The target is a phasin domain-containing protein from Streptosporangiaceae.

Target sequence: MGPFEQIAIDYLIDATRTLDEAASRFASAWETGECVTAEDLSRAAVAQHLRDWWQQVMNQIDVDEAVDIVTAIMESRRAAEAYLISASQLSYGELFTQAMAQARRQAARQFLDSTRHLAEALTGPTSAGRSAPATGPAGGERRA

Starting minibinder sequence: MSKREEVEELLSKNSRKAEIVVILMSLAILIQEKYPEAREALSKFIRKFRSGELSEEIGESIIEEIVEKISDPEKADEVRSKLLEVLRKAQ

Here is the predicted structure of the unmutated complex.
Amino acid sequence: MGPFEQIAIDYLIDATRTLDEAASRFASAWETGECVTAEDLSRAAVAQHLRDWWQQVMNQIDVDEAVDIVTAIMESRRAAEAYLISASQLSYGELFTQAMAQARRQAARQFLDSTRHLAEALTGPTSAGRSAPATGPAGGERRA
Amino acid sequence: MSKREEVEELLSKNSRKAEIVVILMSLAILIQEKYPEAREALSKFIRKFRSGELSEEIGESIIEEIVEKISDPEKADEVRSKLLEVLRKAQ
């Protein structure tokens, strides 16, 4: 098993455990008459969609052995980017539908963030084109 | 057991339940905020789901109990559709 496959598996495990924890909290809260919060739903929905992105990566290499994990990640990155463009043009009138749509967008962004350094290493355009390692006055999202 | 087999087992056990729970949480927020009269019926559905007693017949009966307490017909149709999806995924 290669290191990128291990990374994808670790993300799948993390998202699945996040969902299981959310399920346990929901069941306990609902049985005691407590309210379910939009934040709890958002966390669970983000984890579900993030799991779906990583599952799509693993499915690509399972279906076609000629597709390596790096190619699968880059293809899934293109799909996530396309989704974010498409989703930015949608209007949501209902609170719960809006929360689910926001969670799906957030998961796509997290998938892109999690795979950003791989994409940069493979293409190298920003590394080769940067005038400084630290971002200029505009600042970037480069944090620890 | 290999690490791949452990991961597949973990994903299989938790994935179906977790997808269902997200749907149920979204319906719970809707019901607690706008249709509190349906809360007890939804609780019955969730309890049957968790106990593994959510047969097609029992599930459809409880879904109708929930939906009849949702006055907005468009919302009632949406809730019915989502609960039927849960029932199908739960087998």

All structures and effects described here are predictions from a computational model, and none has been checked by experiment.

## Position 11

The first mutant changes the binder's L to I at position 11, where the leucine in helix 1 rests against target L12 and T16. How would you rate this mutation for predicted binding?

Neutral, most likely. The isoleucine keeps L12 and loses T16, a contact that seems to matter little here. The starting binder remains the best design so far.

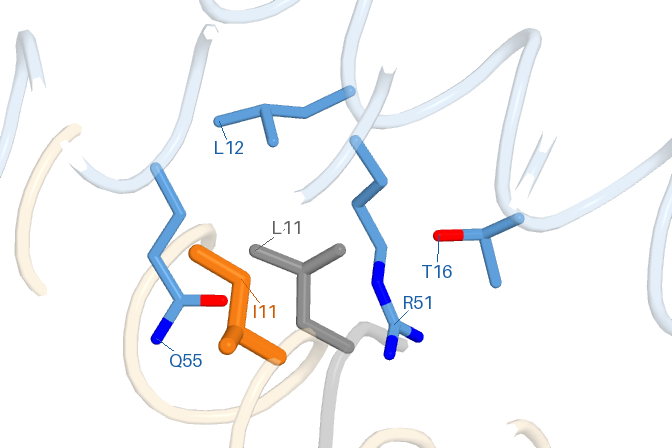
L to I at position 11 beside target L12, T16, R51 and Q55, with the old side chain gray, the new one orange and target residues blue. Throughout, dashed lines are the polar contacts of just the one model drawn; the text counts only contacts that most of the models share.

## Position 28

This mutant has A to V at position 28, in helix 2, where the alanine sits against target F26 and W30. In the computational model, does it tighten or loosen the complex?

It loosens the complex greatly and is dropped. The valine adds a contact with target V36, but binder Q32 stops packing against target W30 and V36, and binder R39 loses its hydrogen bond to the W30 backbone. A branched side chain probably crowds this snug spot.

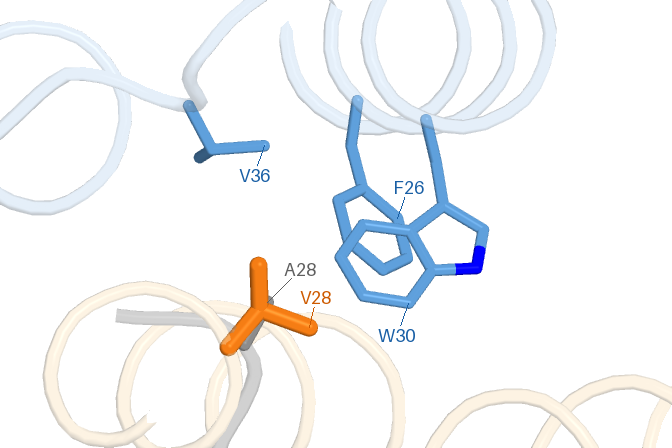
A to V at position 28, with target F26, W30 and V36.

## Positions 22, 24 and 29

Helix 2 takes V to F at position 22, L to E at position 24 and I to N at position 29. The valine touches target A44, A45, Q48 and M100, the leucine F26, and the isoleucine V36 and L41. Are these mutations predicted to disrupt association?

Yes, severely, and the model cannot place the mutant reliably. A bulky ring and two polar groups probably suit this largely hydrophobic surface poorly, though their effects cannot be separated. None is kept.

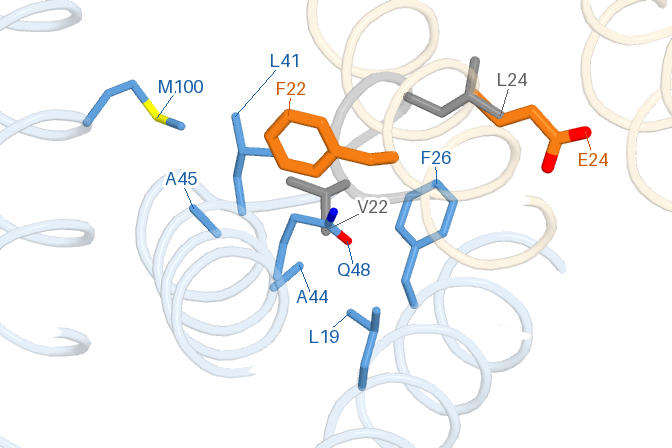
V to F at position 22 and L to E at position 24, with target L19, F26, L41, A44, A45, Q48 and M100.

## Positions 7 and 75

Next come V to E at position 7 and K to I at position 75. The valine, in helix 1, touches target I9 and I13, while the lysine, in helix 5, forms a salt bridge with target E94. Do they compromise predicted binding relative to the best design so far?

No, the mutant about matches it and is not adopted. Binder E7 still touches I13, and I75 makes no lasting contact. The salt bridge appears dispensable, as exposed ion pairs often are.

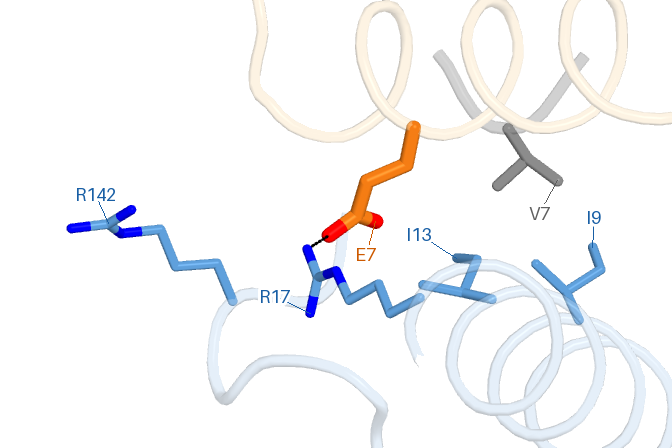
V to E at position 7, with target I9, I13, R17 and R142.

## Positions 14, 39 and 78

This mutant combines N to L at position 14, R to L at position 39 and E to D at position 78. The loop asparagine touches target T16, and the helix 5 glutamate touches F96 near the like-charged E94. The helix 3 arginine lies against target W30 and G33 and hydrogen-bonds to the backbone of W30 and E34. Should you prioritize making it?

No, predicted binding falls. Binder L14 keeps T16, but L39 and D78 lose their hold, and Q32 no longer packs against target W30 or V36. Leucine cannot supply the arginine's hydrogen bonds, which may account for part of the loss.

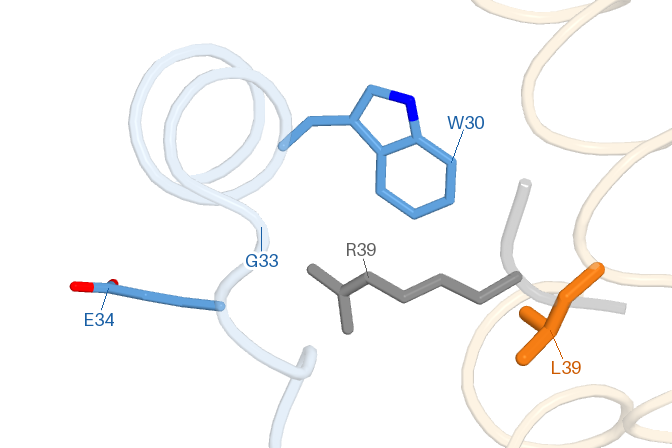
R to L at position 39, with target W30, G33 and E34.

## Positions 11, 28 and 32

The mutations are L to K at position 11, A to E at position 28 and Q to L at position 32. The leucine touches target L12 and T16, and the alanine F26 and W30. The glutamine, in helix 2, meets target W30, C35 and V36 and hydrogen-bonds to the V36 backbone. How would you rate their predicted effect?

Very harmful, most likely, with no dependable placement of the binder. The set puts charges against hydrophobic residues and removes a hydrogen-bonding side chain, any of which could be responsible. It is discarded.

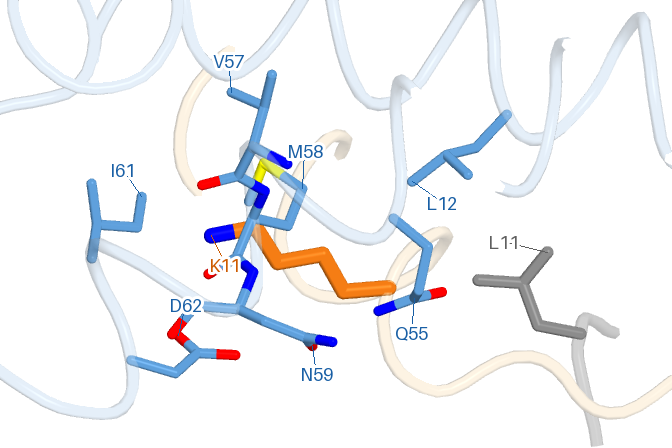
L to K at position 11, with the mutant overlaid on the earlier design's pose, near target L12, Q55, M58, I61 and D62.

## Position 3

Here the mutation is K to F at position 3, early in helix 1, where the lysine only grazes target Q6. Does the modelled complex tighten or loosen?

It tightens, and this mutant becomes the best design so far. The ring nestles among target M1, E5, A8, I9, W54, I69, I73 and L118. Binder V7 trades target I9 and I13 for W54 and M58, and binder E8 also reaches M58. The phenylalanine probably anchors the helix in a hydrophobic pocket that a charged lysine cannot use.

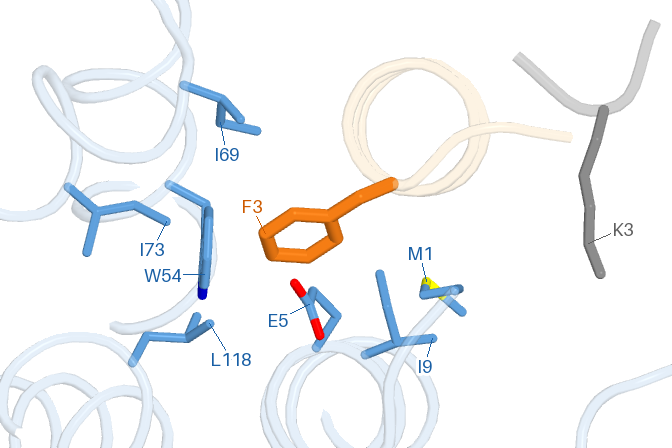
K to F at position 3, with the old binder overlaid on the new pose, among target M1, E5, I9, W54, I69, I73 and L118.

## Positions 4, 47 and 75

This mutant carries R to E at position 4, R to E at position 47 and K to I at position 75. Binder R4 and K75 form salt bridges with target E65 and E94 respectively, while R47, in helix 3, brushes target E31. Is association predicted to be disrupted?

No, it is essentially unaffected, and the mutations are not kept. Binder E4 lies against target M58, I61 and I69, E47 has no stable partner, and I75 only skims E94. Either these ion pairs contribute little or the new packing offsets their loss.

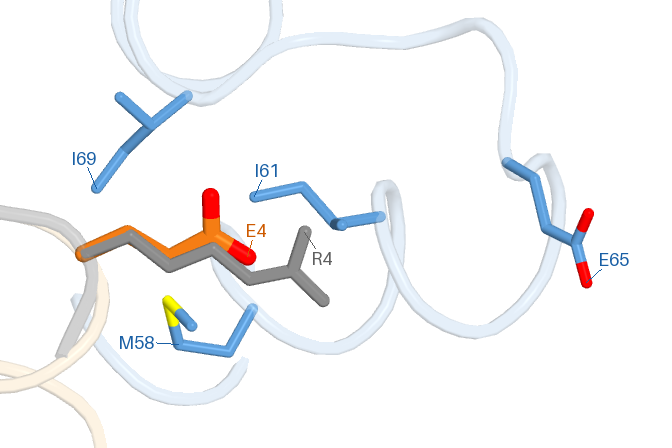
R to E at position 4, with target M58, I61, E65 and I69.

## Positions 8, 28 and 29

Consider E to D at position 8, A to V at position 28 and I to K at position 29. The glutamate touches target M58, the alanine F26 and W30, and the isoleucine V36 and L41. Is predicted binding compromised relative to the best design so far?

Yes, and the mutant is set aside. The shorter D8 hardly reaches M58, and K29 leaves its hydrophobic partners for target T37 and A38. Binder V28 again gains target V36 while Q32 loses it, echoing the crowding suspected earlier, though the other mutations may contribute.

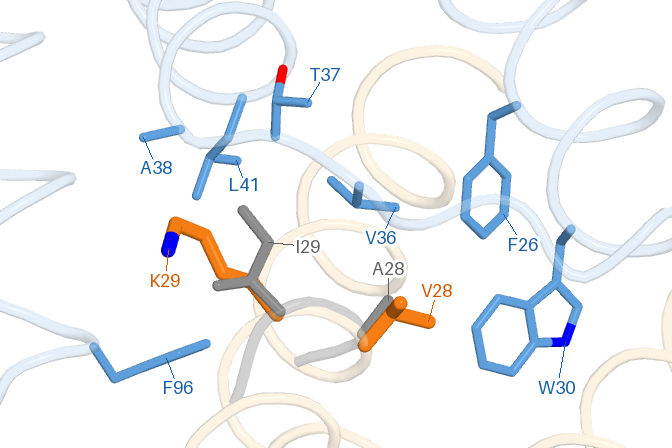
I to K at position 29 and A to V at position 28, with target F26, W30, V36, T37, A38 and L41.

## Positions 39 and 50

Helix 3 takes R to E at position 39 and R to Y at position 50. The first arginine holds target W30, G33 and E34, and the second touches A27. Does this mutant deserve priority?

No, binding is expected to fall. Binder Y50 keeps A27, but E39 makes only glancing contact with W30. Glutamate cannot donate hydrogen bonds to backbone carbonyls, so position 39 is the likelier cause.

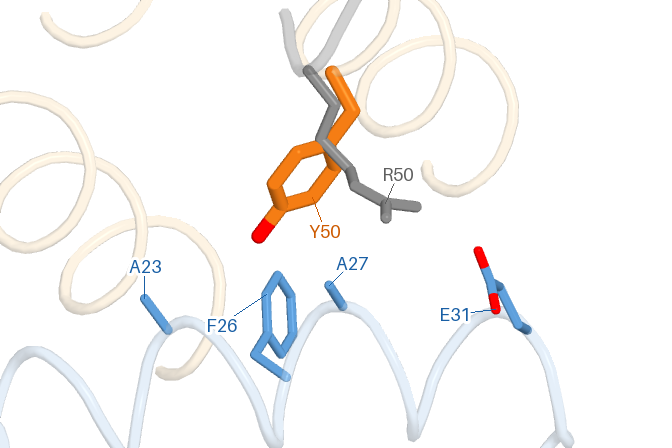
R to Y at position 50, with target A23, F26, A27 and E31.

## Position 39

The only mutation is R to N at position 39, replacing the arginine that lies against target W30 and G33 and bonds to the W30 and E34 backbone. How would you rate it for predicted binding?

Harmful, most likely, so the arginine stays. The asparagine makes no lasting contact, and binder Q32 and S43 lose their hydrogen bonds to target V36 and W30 respectively. This isolates position 39 and suggests that polarity is not enough: arginine's reach seems to steady the whole patch.

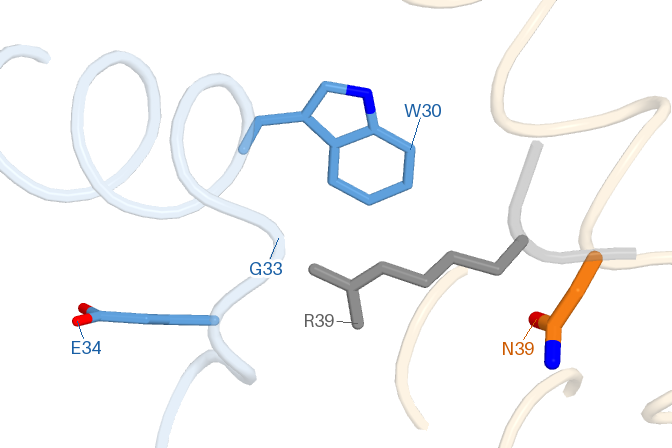
R to N at position 39, with target W30, G33 and E34.

## Positions 3, 10 and 39

This mutant has F to Q at position 3, L to V at position 10 and R to W at position 39. The phenylalanine fills the pocket at target W54, and the arginine holds target W30 and E34. The leucine touches target I9, L12 and I13, and its backbone hydrogen-bonds to R51. In the model, does the complex tighten or loosen?

It loosens sharply, and no trustworthy arrangement emerges. Losing both the pocket ring and the arginine probably undermines separate anchors at once, while the valine's share is unknown. The mutant is dropped.

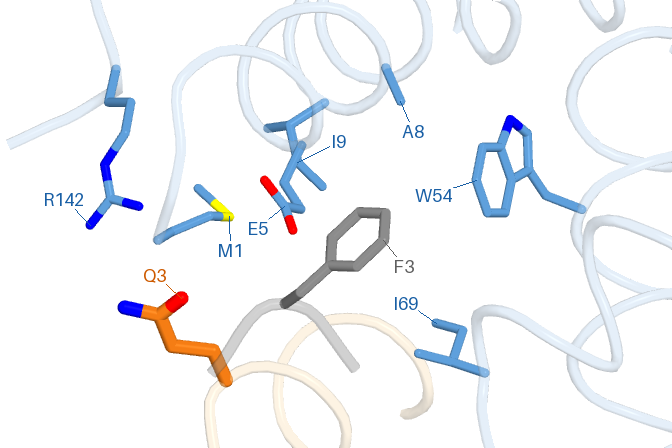
F to Q at position 3, with the mutant overlaid on the earlier design's pose, near target M1, E5, A8, I9, W54 and I69.

## Positions 3, 6 and 39

Now come F to G at position 3, E to D at position 6 and R to Y at position 39. The phenylalanine occupies the target's W54 pocket, the glutamate touches target I9, and the arginine grips the backbone around target W30. Do they disrupt predicted association?

Yes, drastically, leaving the binder's position uncertain. Glycine has no side chain to fill the pocket and tends to destabilize helices, and tyrosine is unlikely to reproduce arginine's bonds. These causes cannot be disentangled, and nothing is kept.

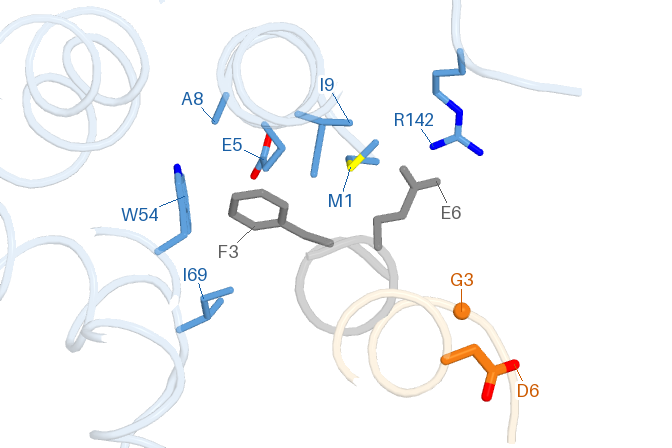
F to G at position 3 and E to D at position 6, with the mutant overlaid on the earlier design's pose, near target M1, E5, A8, I9, W54 and I69.

## Positions 3 and 46

The mutations are F to R at position 3, the residue in the target's W54 pocket, and I to V at position 46, a helix 3 residue touching target F26 and W30. Do they compromise modelled binding relative to the best design so far?

Yes, and both are rejected. Binder R3 touches only target M1, V7 and E8 lose their contacts around target M58, and V46 keeps F26 but not W30. Like the original lysine, arginine seems unsuited to the pocket, although the smaller valine may also have a cost.

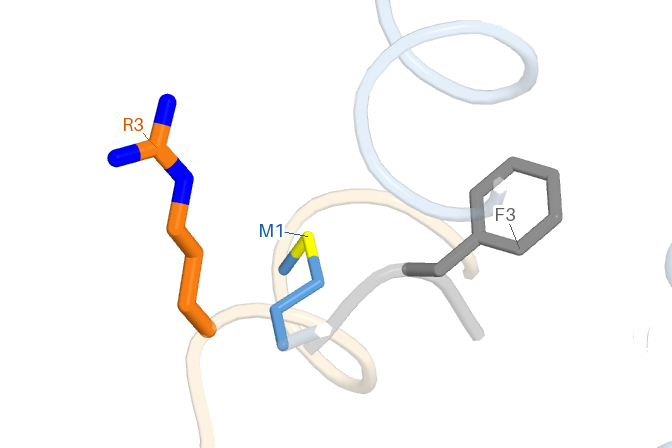
F to R at position 3, with the old binder overlaid on the new pose, beside target M1.

## Positions 17, 25 and 55

This mutant combines K to L at position 17, M to I at position 25 and S to T at position 55. The helix 2 lysine and the loop serine have no regular target partners, while the methionine touches target F26, V36, D40, L41 and A44. Should you prioritize it?

Yes, predicted binding rises, making it the best design so far. Binder L17 reaches target A23, I25 keeps F26, D40 and L41, and T55 stays clear. Binder F3 shifts from target W54, I73 and L118 toward I61, while binder R4 and S15 gain hydrogen bonds to target I61 and D20 respectively. The leucine's added hydrophobic contact may help, but no mutation can be credited alone.

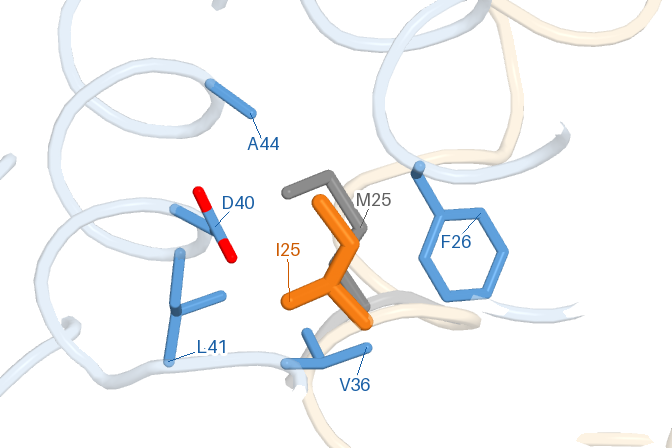
M to I at position 25, with target F26, V36, D40, L41 and A44.

## Positions 16 and 42

Here the binder takes R to G at position 16, a loop residue with no lasting target contact, and L to V at position 42, which touches target W30 from helix 3. How would you rate their predicted effect?

Beneficial, most likely, and the mutant becomes the best design so far. Binder G16 makes no stable contact and V42 still touches W30, so local contacts do not explain the gain. Farther away, binder F3 returns to target W54, I73 and L118, and the new R4 and S15 hydrogen bonds disappear. Glycine may let the loop seat helix 1 differently.

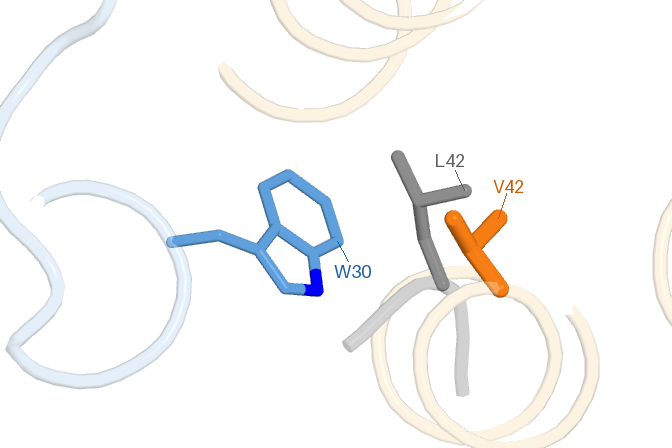
L to V at position 42, with target W30.

## Positions 2, 6 and 11

This mutant has S to E at position 2, E to N at position 6 and L to F at position 11. The serine has no regular target partner, and the glutamate touches target M1. The leucine now lies against target R51, W54 and Q55, with a backbone hydrogen bond to R51. Does the computed complex tighten or loosen?

It loosens greatly, so the mutations are dropped. Binder E2 stays unengaged, N6 hardly reaches M1, and F11 touches target L12 and R51 without the hydrogen bond. Binder F3 loses target A8, W54 and I73. The larger ring at position 11 may push helix 1 out of place, though it is not tested alone.

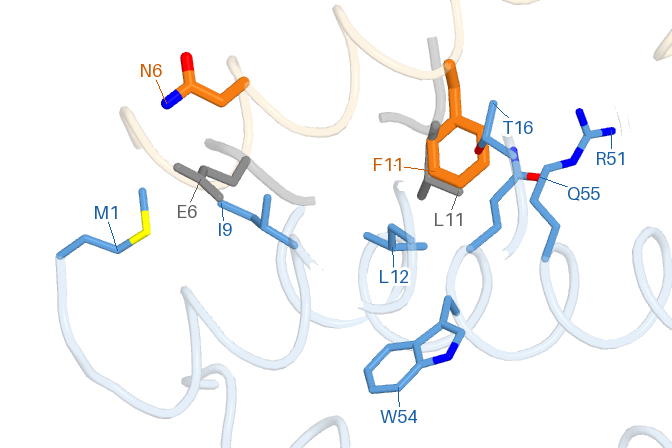
L to F at position 11 and E to N at position 6, with target M1, I9, L12, T16, R51, W54 and Q55.

## What the target wants

The best design overall is predicted to bind far better than the start, with a confidently modelled interface. It carries F3, G16, L17, I25, V42 and T55.

Final sequence: MSFREEVEELLSKNSGLAEIVVILISLAILIQEKYPEAREAVSKFIRKFRSGELTEEIGESIIEEIVEKISDPEKADEVRSKLLEVLRKAQ

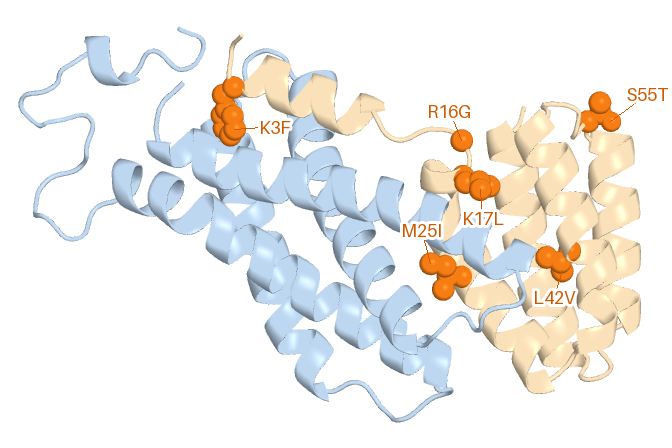
The whole final complex, with the target pale blue, the binder pale orange and side chains that differ from the start as orange spheres.

The predictions favor phenylalanine at binder position 3, filling the hydrophobic pocket around target I9, W54, I69 and I73, with binder V7, L10 and L11 packed nearby. Along helix 2 they favor aliphatic side chains at positions 22, 24, 25 and 29, facing the surface around target F26, V36 and L41, and a small alanine at position 28. Around target W30 they favor arginine at position 39, accompanied by hydrogen bonds from binder Q32 and S43 and packing from V42 and I46. The salt bridge from binder K75 appears optional.

They disfavor enlarging position 28, replacing R39, and putting glycine or a polar or charged residue at position 3. Polar groups on the contact face of helix 2 and a ring at position 11 or 22 also look risky, although that evidence comes from combined mutations.